# Substitutions in a minibinder against a death domain-containing protein

The target was a death domain-containing protein from Hypocreomycetidae.

Target sequence: MPPLPVNMREAAQAFSRILTDTNIEHAFIGGFALNLLGSNRETLDIDVEVAMDDANPNELRPHLVQLLREADQRFIISDLKLFFVPKNDQWELRVPIETLVRGMLGLPRRFSILRPGDGSIPILHPGVLILTKMKRSCQYIGSTRPQSVVKFNSDVRDIVYLLHWLQDHGKKIDFISYDAASPERLYEAVRQMRAHWAYRDDSTTVQMLDDVLEKSDKATIMSN

Starting binder sequence: MVLKLKEELDELFENTSAEDFVDEAFRFLGRFLERYKDEMDPGVVEDVVRFFLDYIRLFKRLLM

Modelled complex:
Amino acid sequence: MPPLPVNMREAAQAFSRILTDTNIEHAFIGGFALNLLGSNRETLDIDVEVAMDDANPNELRPHLVQLLREADQRFIISDLKLFFVPKNDQWELRVPIETLVRGMLGLPRRFSILRPGDGSIPILHPGVLILTKMKRSCQYIGSTRPQSVVKFNSDVRDIVYLLHWLQDHGKKIDFISYDAASPERLYEAVRQMRAHWAYRDDSTTVQMLDDVLEKSDKATIMSN
Amino acid sequence: MVLKLKEELDELFENTSAEDFVDEAFRFLGRFLERYKDEMDPGVVEDVVRFFLDYIRLFKRLLM
């Protein structure tokens, strides 16, 4: 497995330490989270959900930036975007960091956390993380736009990696911990992905999915 | 007002395909601003538009 770039790991560790020290809940998501689980997918930036207690959404990023810069001068704002620049101030090695309010864009409203490896970096648990991927990928089933096809294929590879992970670790997809704003749409996303693989005669993937669904969730998906 | 916009945008997001979302969101913004024009001073309008543009930027980054 190619190693995760040192600068990306450093950025996430510094970010997470600062937020932890100030009691701000957070969870890394997206492709970076998969890299931490051992996936060799290419990842160029870091995405992280951050809990916001009673704060104006417009104030989250400025508050976080102030907090980060006061604690670690390697955090830099450029063109209204947050970066981590490793030591020696080499801009070419910058790590873009995108922060989101918890639950934004259909993301989980509750954090179920896994801490892979040395435990320094919290990610969304794979049982919840896989649902974020399926909710996105189902939107692109049958799309003819080239950029949508690329994203769909990338999401499917990520989903299959997570299915294997869940199976190997005896874990299940976790609809309850996702705490979706629209639980019906979350189940429908999984139903559509299952139907996609069934239509393609991909019985291996269908079986892997069925094996990691709780009995009640499988019943919900099959009942329409 | 920004929180209200977020709640309505999240609802639009849940009810609109990813490929149609940006166009529908801009039409929605126009309707939102007209609907609440008498409840917003210029500073609040600026806050609403700034949040909307950031929402679109994040959508494009994470979902397109």

All structures and binding outcomes here were computed predictions, and none was measured experimentally.

## Design 1: D10E

Asp10, in the binder's first helix, only grazed target Leu105. Taken alone, D10E was predicted to bind more tightly than the starting design, and it became the current lead. Glu10 lay against target Met104 and hydrogen-bonded to the backbone of Leu105 and Gly106. The charge was unchanged, so the longer reach toward this loop probably explained the gain.

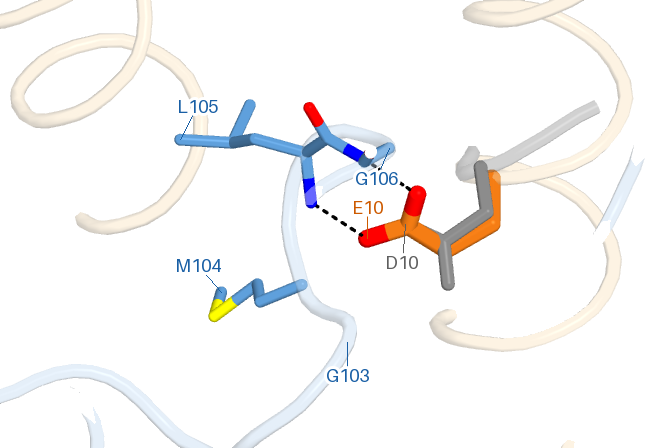
D10E, with the old side chain in gray, the new one in orange, and target Met104, Leu105 and Gly106 in blue. Only one of the repeated predictions is pictured each time, with dashes for its possible hydrogen bonds; only those that persist from model to model count as bonds in the text.

## Design 2: D47E+L63Y

In the binder's third helix, Asp47 made a backbone hydrogen bond with target Asn58, while Leu63 touched target Leu105 and Arg136 and made a backbone hydrogen bond with Tyr140. Predicted binding was enhanced, and both substitutions were carried forward. Glu47 kept the same bond, and Tyr63 stayed against Arg136 while hydrogen-bonding to the Leu105 backbone. The tyrosine's hydroxyl may have helped, though neither substitution was tested alone.

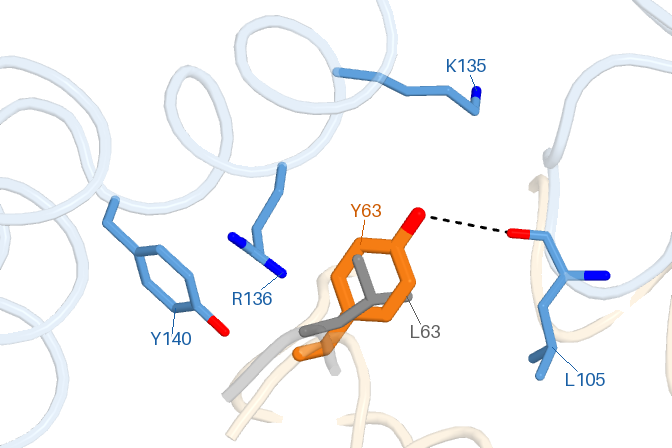
L63Y beside target Leu105, Arg136 and Tyr140.

## Design 3: F13Y+L62V

Binder Phe13 rested on target Leu105. Binder Leu62 contacted target Leu100, Leu105 and Leu107, with a backbone hydrogen bond to Arg136. The pair compromised the predicted affinity and was dropped. Tyr13 hydrogen-bonded to the Leu105 backbone as binder Tyr63 lost its own bond there, and Val62 reached only Leu100. Either the added hydroxyl or the shorter, branched valine could have been responsible.

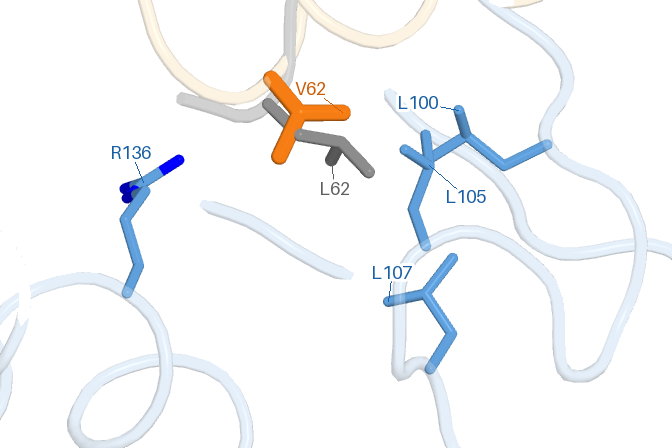
L62V with target Leu100, Leu105, Leu107 and Arg136.

## Design 4: E14N+E47A

Binder Glu14 formed salt bridges with target Lys135 and Arg185, and Glu47 had its backbone bond to target Asn58. With both replaced, the modelled complex was about as tight as before, and the current lead stood. Asn14 touched Arg185 without the salt bridges, which therefore seemed dispensable. Ala47 kept the Asn58 bond, as a backbone contact needs no particular side chain.

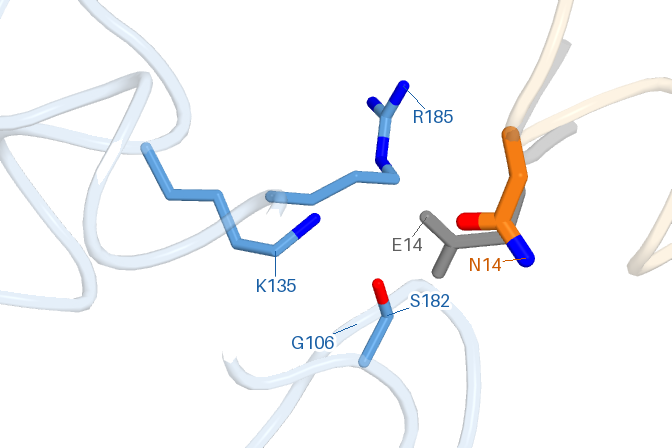
E14N near target Lys135 and Arg185.

## Design 5: E14Y

This design replaced only Glu14, the binder's partner for target Lys135 and Arg185. For predicted binding, E14Y was inconsequential, and it was not kept. Tyr14 leaned on Arg185 and retained the backbone hydrogen bond to it, again suggesting that the negative charge added little.

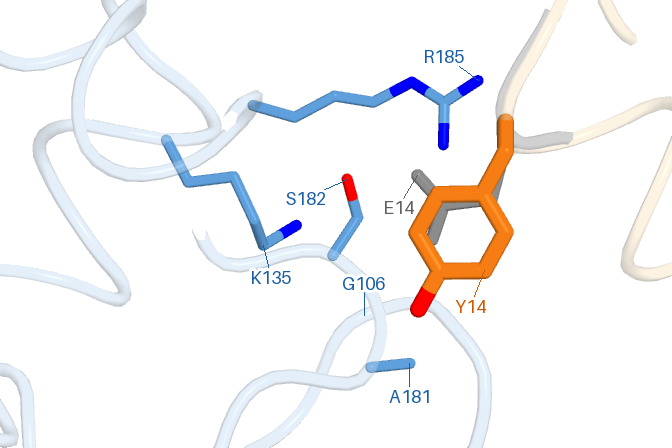
E14Y near target Lys135, Ser182 and Arg185.

## Design 6: L58F+L62Y

Binder Leu58 lay against target Glu98 and Leu100, and Leu62 against the target's cluster of leucines. The resulting binder was predicted to grip about as firmly as the current lead, which stayed. Phe58 touched only Glu98, while Tyr62 spanned target Ile29, Leu100, Leu107 and Arg136. Binder Asp54 lost its salt bridge to target Arg61, so gains and losses may have cancelled.

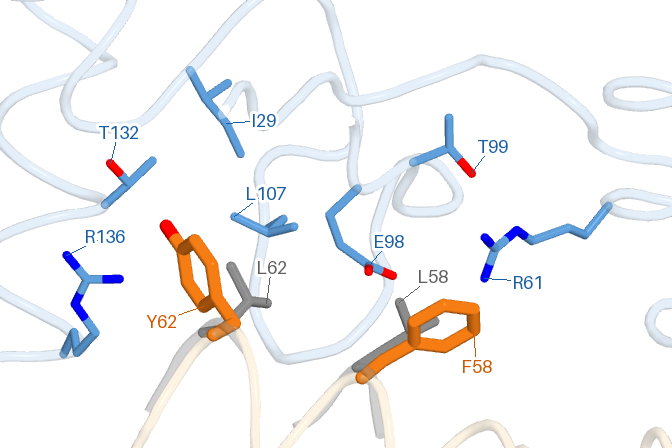
L58F+L62Y with target Ile29, Glu98, Leu107 and Arg136.

## Design 7: F51H+Y63E

Binder Phe51 sat on target Pro57, and Tyr63 linked target Leu105, Arg136 and Tyr140. This variant was predicted to bind far less tightly than the current lead and was discarded. His51 touched target Asn58 instead of Pro57. Glu63 bonded to Tyr140 and formed a salt bridge with target Lys151, but left Leu105 and Arg136. The polar contacts probably could not replace the lost aromatic packing, though each substitution's share was unresolved.

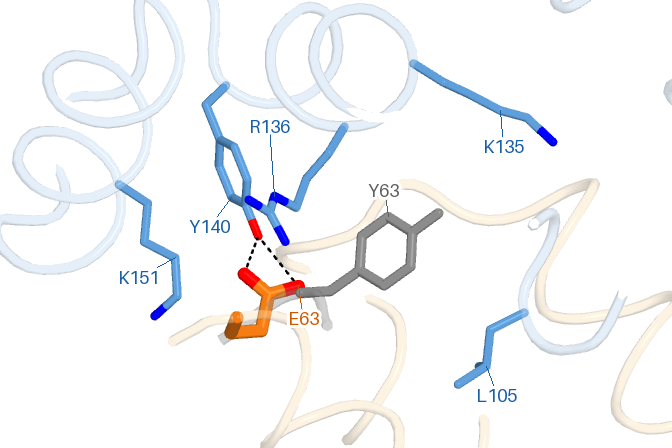
Y63E with target Leu105, Arg136, Tyr140 and Lys151.

## Design 8: L62N

A small polar residue replaced binder Leu62, which touched target Leu100, Leu105 and Leu107. Predicted binding was preserved, and the current lead was unchanged. Asn62 kept only the backbone hydrogen bond to target Arg136, so the leucine contacts appeared unnecessary. That cast suspicion on F13Y in design 3, although valine, unlike asparagine, had also lost the Arg136 bond.

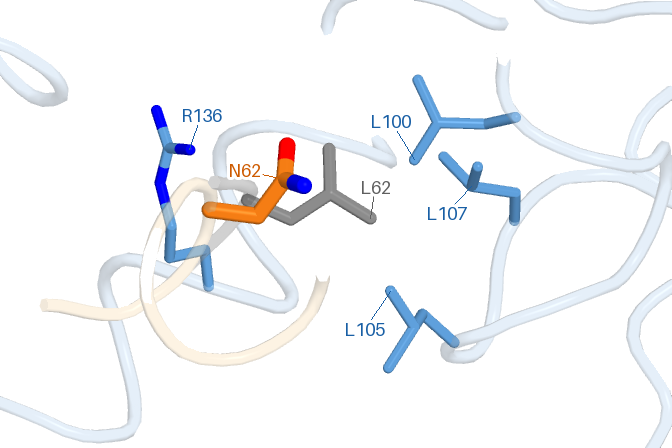
L62N beside target Leu100, Leu105, Leu107 and Arg136.

## Design 9: E10V+L62E

Binder Glu10 contacted target Met104 and the Leu105 backbone, while Leu62 faced the target's leucines. Computed affinity was conserved, and neither substitution was adopted. Val10 lost the hydrogen bond but still touched Met104, hinting that packing mattered more there. Glu62 formed a salt bridge with target Arg136, perhaps offset by repulsion from target Asp47.

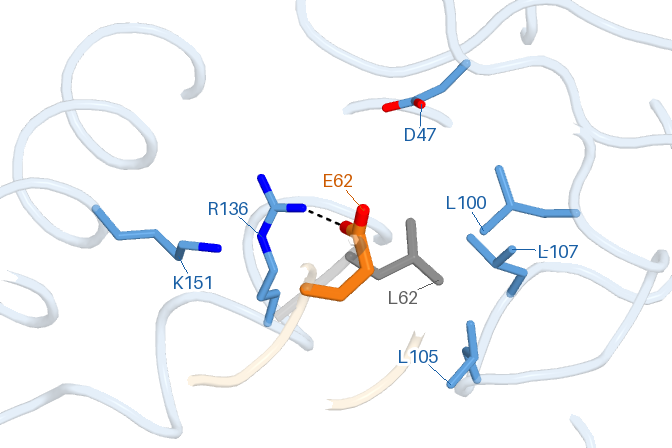
L62E with target Asp47, Leu100 and Arg136.

## Design 10: S17L+L58Q

Ser17, in a binder loop, only brushed target Gln139, and binder Leu58 contacted target Glu98 and Leu100. With both substitutions the modelled complex was tighter, and this design became the current lead. Leu17 remained at the margin, whereas Gln58 kept the Leu100 contact and hydrogen-bonded to the backbone of target Val101. Binder Arg50 and Phe51 also gained contacts with target Asn58. An amide pairing with the strand backbone was a plausible cause, but S17L could not be excluded.

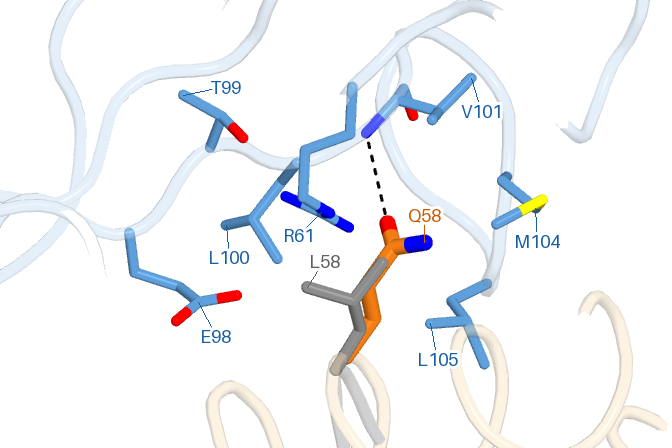
L58Q with target Glu98, Leu100 and Val101.

## Design 11: Y63D

In the current lead, Tyr63 lay along target Arg136 and made a backbone hydrogen bond with Tyr140. Y63D was harmful to predicted binding and was rejected. Asp63 formed a salt bridge with Arg136 and a hydrogen bond with Tyr140, while binder Glu19 lost contact with Tyr140. As design 7 had hinted, this site seemed to prefer bulk to a complementary charge.

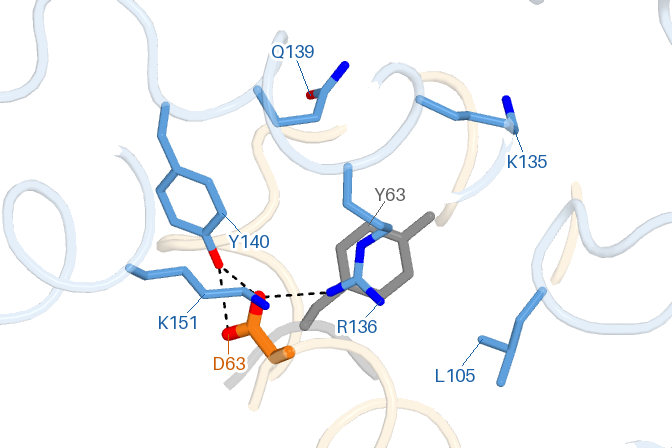
Y63D beside target Arg136 and Tyr140.

## Design 12: E19M+Q58W

Glu19, in the binder's second helix, touched target Tyr140, hydrogen-bonded to Ser143 and Ser148, and formed a salt bridge with Arg145. Binder Gln58 bonded to the target's Val101 backbone. The pair yielded a binder expected to grip far less firmly, and it was dropped. Met19 made only glancing contact, and binder Asp20 also lost its salt bridge to Arg145. Trp58 lay on target Leu100 and Met104 without the backbone bond. Losing polar contacts at either site, or both, probably caused the decline.

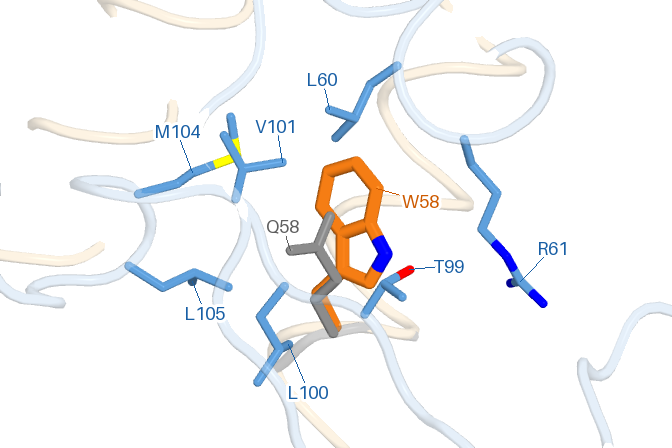
Q58W with target Leu100, Val101 and Met104.

## Design 13: D54W+M64Q

Binder Asp54 formed a salt bridge with target Arg61, while the terminal Met64 scarcely reached target Lys151. The variant was predicted to bind less tightly than the current lead and was set aside. Trp54 contacted target Pro57, Val101 and Met104, but the salt bridge disappeared, along with binder Gln58's bond to Val101. Gln64 stayed peripheral, making the bulky tryptophan the likelier, though unproven, cause.

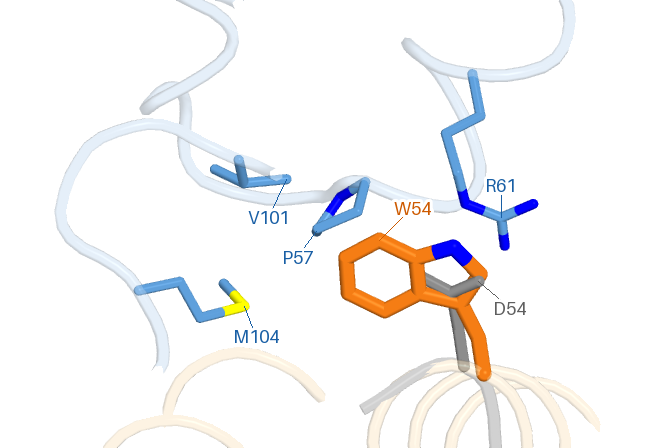
D54W with target Pro57, Arg61, Val101 and Met104.

## Design 14: L3W+A18T

Binder Leu3 touched target Pro57, and Ala18 sat against target Gln139 and Tyr140. Modelled binding was preserved, and the current lead remained. Trp3 still met Pro57, while Thr18 kept both neighbors and hydrogen-bonded to Gln139. The larger residues apparently did much the same work as the smaller ones.

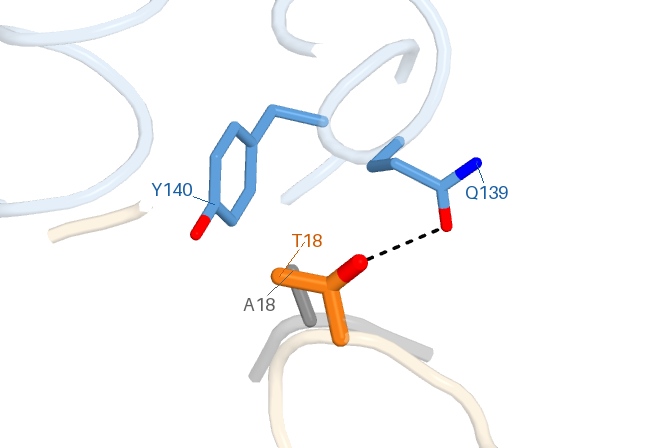
A18T beside target Gln139 and Tyr140.

## Design 15: E47D+R61K

Binder Glu47 had a backbone bond to target Asn58. The binder's Arg61 formed salt bridges with the target's Asp45 and Asp47 and touched Glu98. Predicted affinity was conserved, and the pair was not retained. The Asn58 bond persisted and Lys61 kept the salt bridges, suggesting that either positive residue suited this acidic patch.

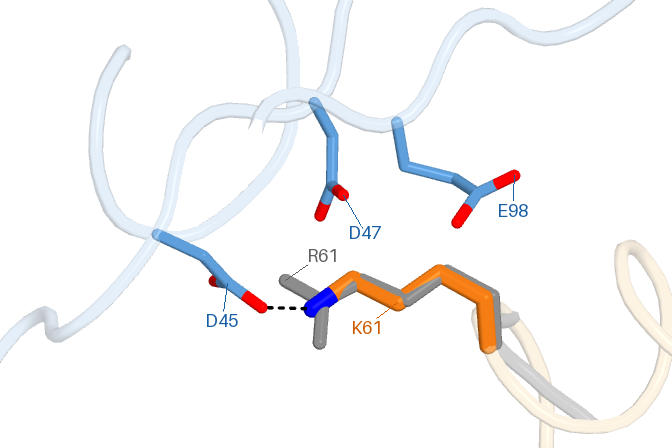
R61K with target Asp45, Asp47 and Glu98.

## Design 16: L3F+R50D

Binder Leu3 and Arg50 rested on target Pro57 and Asn58, respectively. With both replaced, predicted binding was essentially no different, so the current lead stood. Phe3 contacted target Ala55 as well as Pro57, while Asp50 hardly reached Asn58. Both positions seemed tolerant, unless small effects had cancelled.

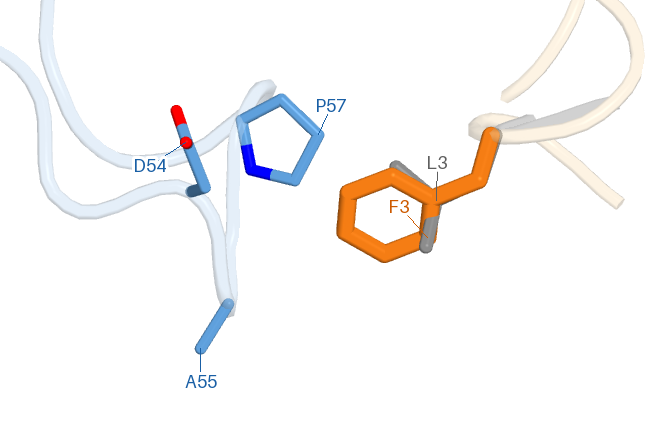
L3F near target Ala55 and Pro57.

## Design 17: E10I+Y55V

Binder Glu10 and Tyr55 both contacted target Met104 and Leu105. The pair made little difference to computed binding and was not carried forward. Ile10 lay against target Gly103 and Met104, and Val55 kept only Met104. Binder Lys6 and Leu9 also reached Met104, possibly compensating. As in design 9, position 10 seemed able to do without its hydrogen bond.

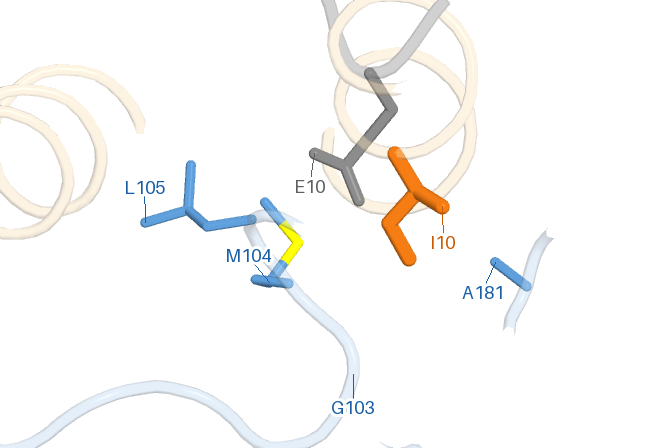
E10I with target Gly103, Met104 and Leu105.

## Design 18: F13L+E47D

Binder Phe13 rested on target Leu105, and Glu47 had its backbone bond to target Asn58. This binder was predicted to grip less firmly than the current lead and was rejected. Leu13 and Asp47 kept the same partners, so the contacts did not explain the loss. Since E47D had been tolerated in design 15, removal of the phenyl ring was the likelier cause.

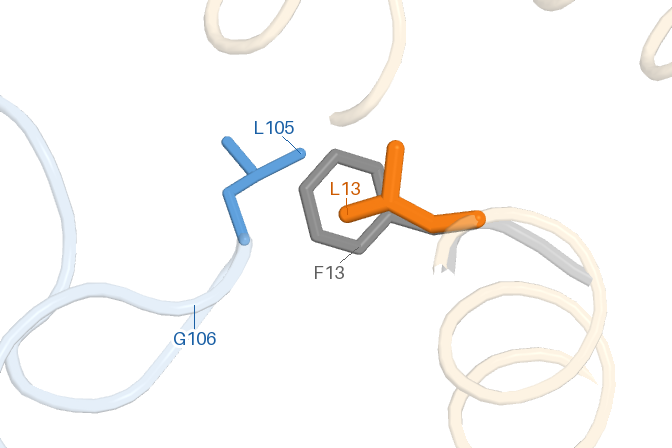
F13L beside target Leu105 and Gly106.

## The final design and what the predictions favored

Design 10 was the best overall. It carried D10E+S17L+D47E+L58Q+L63Y, had a confidently modelled interface, and was predicted to bind far better than the starting design.

Final binder sequence: MVLKLKEELEELFENTLAEDFVDEAFRFLGRFLERYKDEMDPGVVEEVVRFFLDYIRQFKRLYM

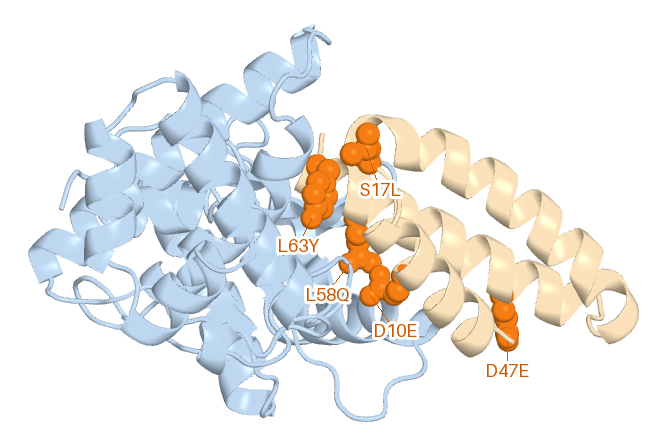
The final complex, with the target in pale blue, the binder in pale orange, and side chains that differ from the start as orange spheres.

At the target's Met104 and Leu105, the predictions favored phenylalanine at binder position 13 and a residue at 10 able to lie against Met104, such as glutamate. Along the binder's third helix they favored Phe51 on target Pro57, Asp54 paired with target Arg61, Gln58 bonded to the target's Val101 backbone, a positive residue at 61 facing the acidic patch, and Tyr63 against target Arg136. Binder Glu19 suited the target's Ser143, Arg145 and Ser148. Most of these preferences were inferred from paired substitutions.

Binder positions 3, 14, 18, 47, 50 and 55 tolerated change, as did 62 whenever its backbone bond to target Arg136 survived. The clearest thing to avoid was an acidic residue at 63. With less certainty, the predictions also disfavored tyrosine or leucine at 13, histidine at 51, and large hydrophobic residues in place of the polar ones at 19, 54 and 58.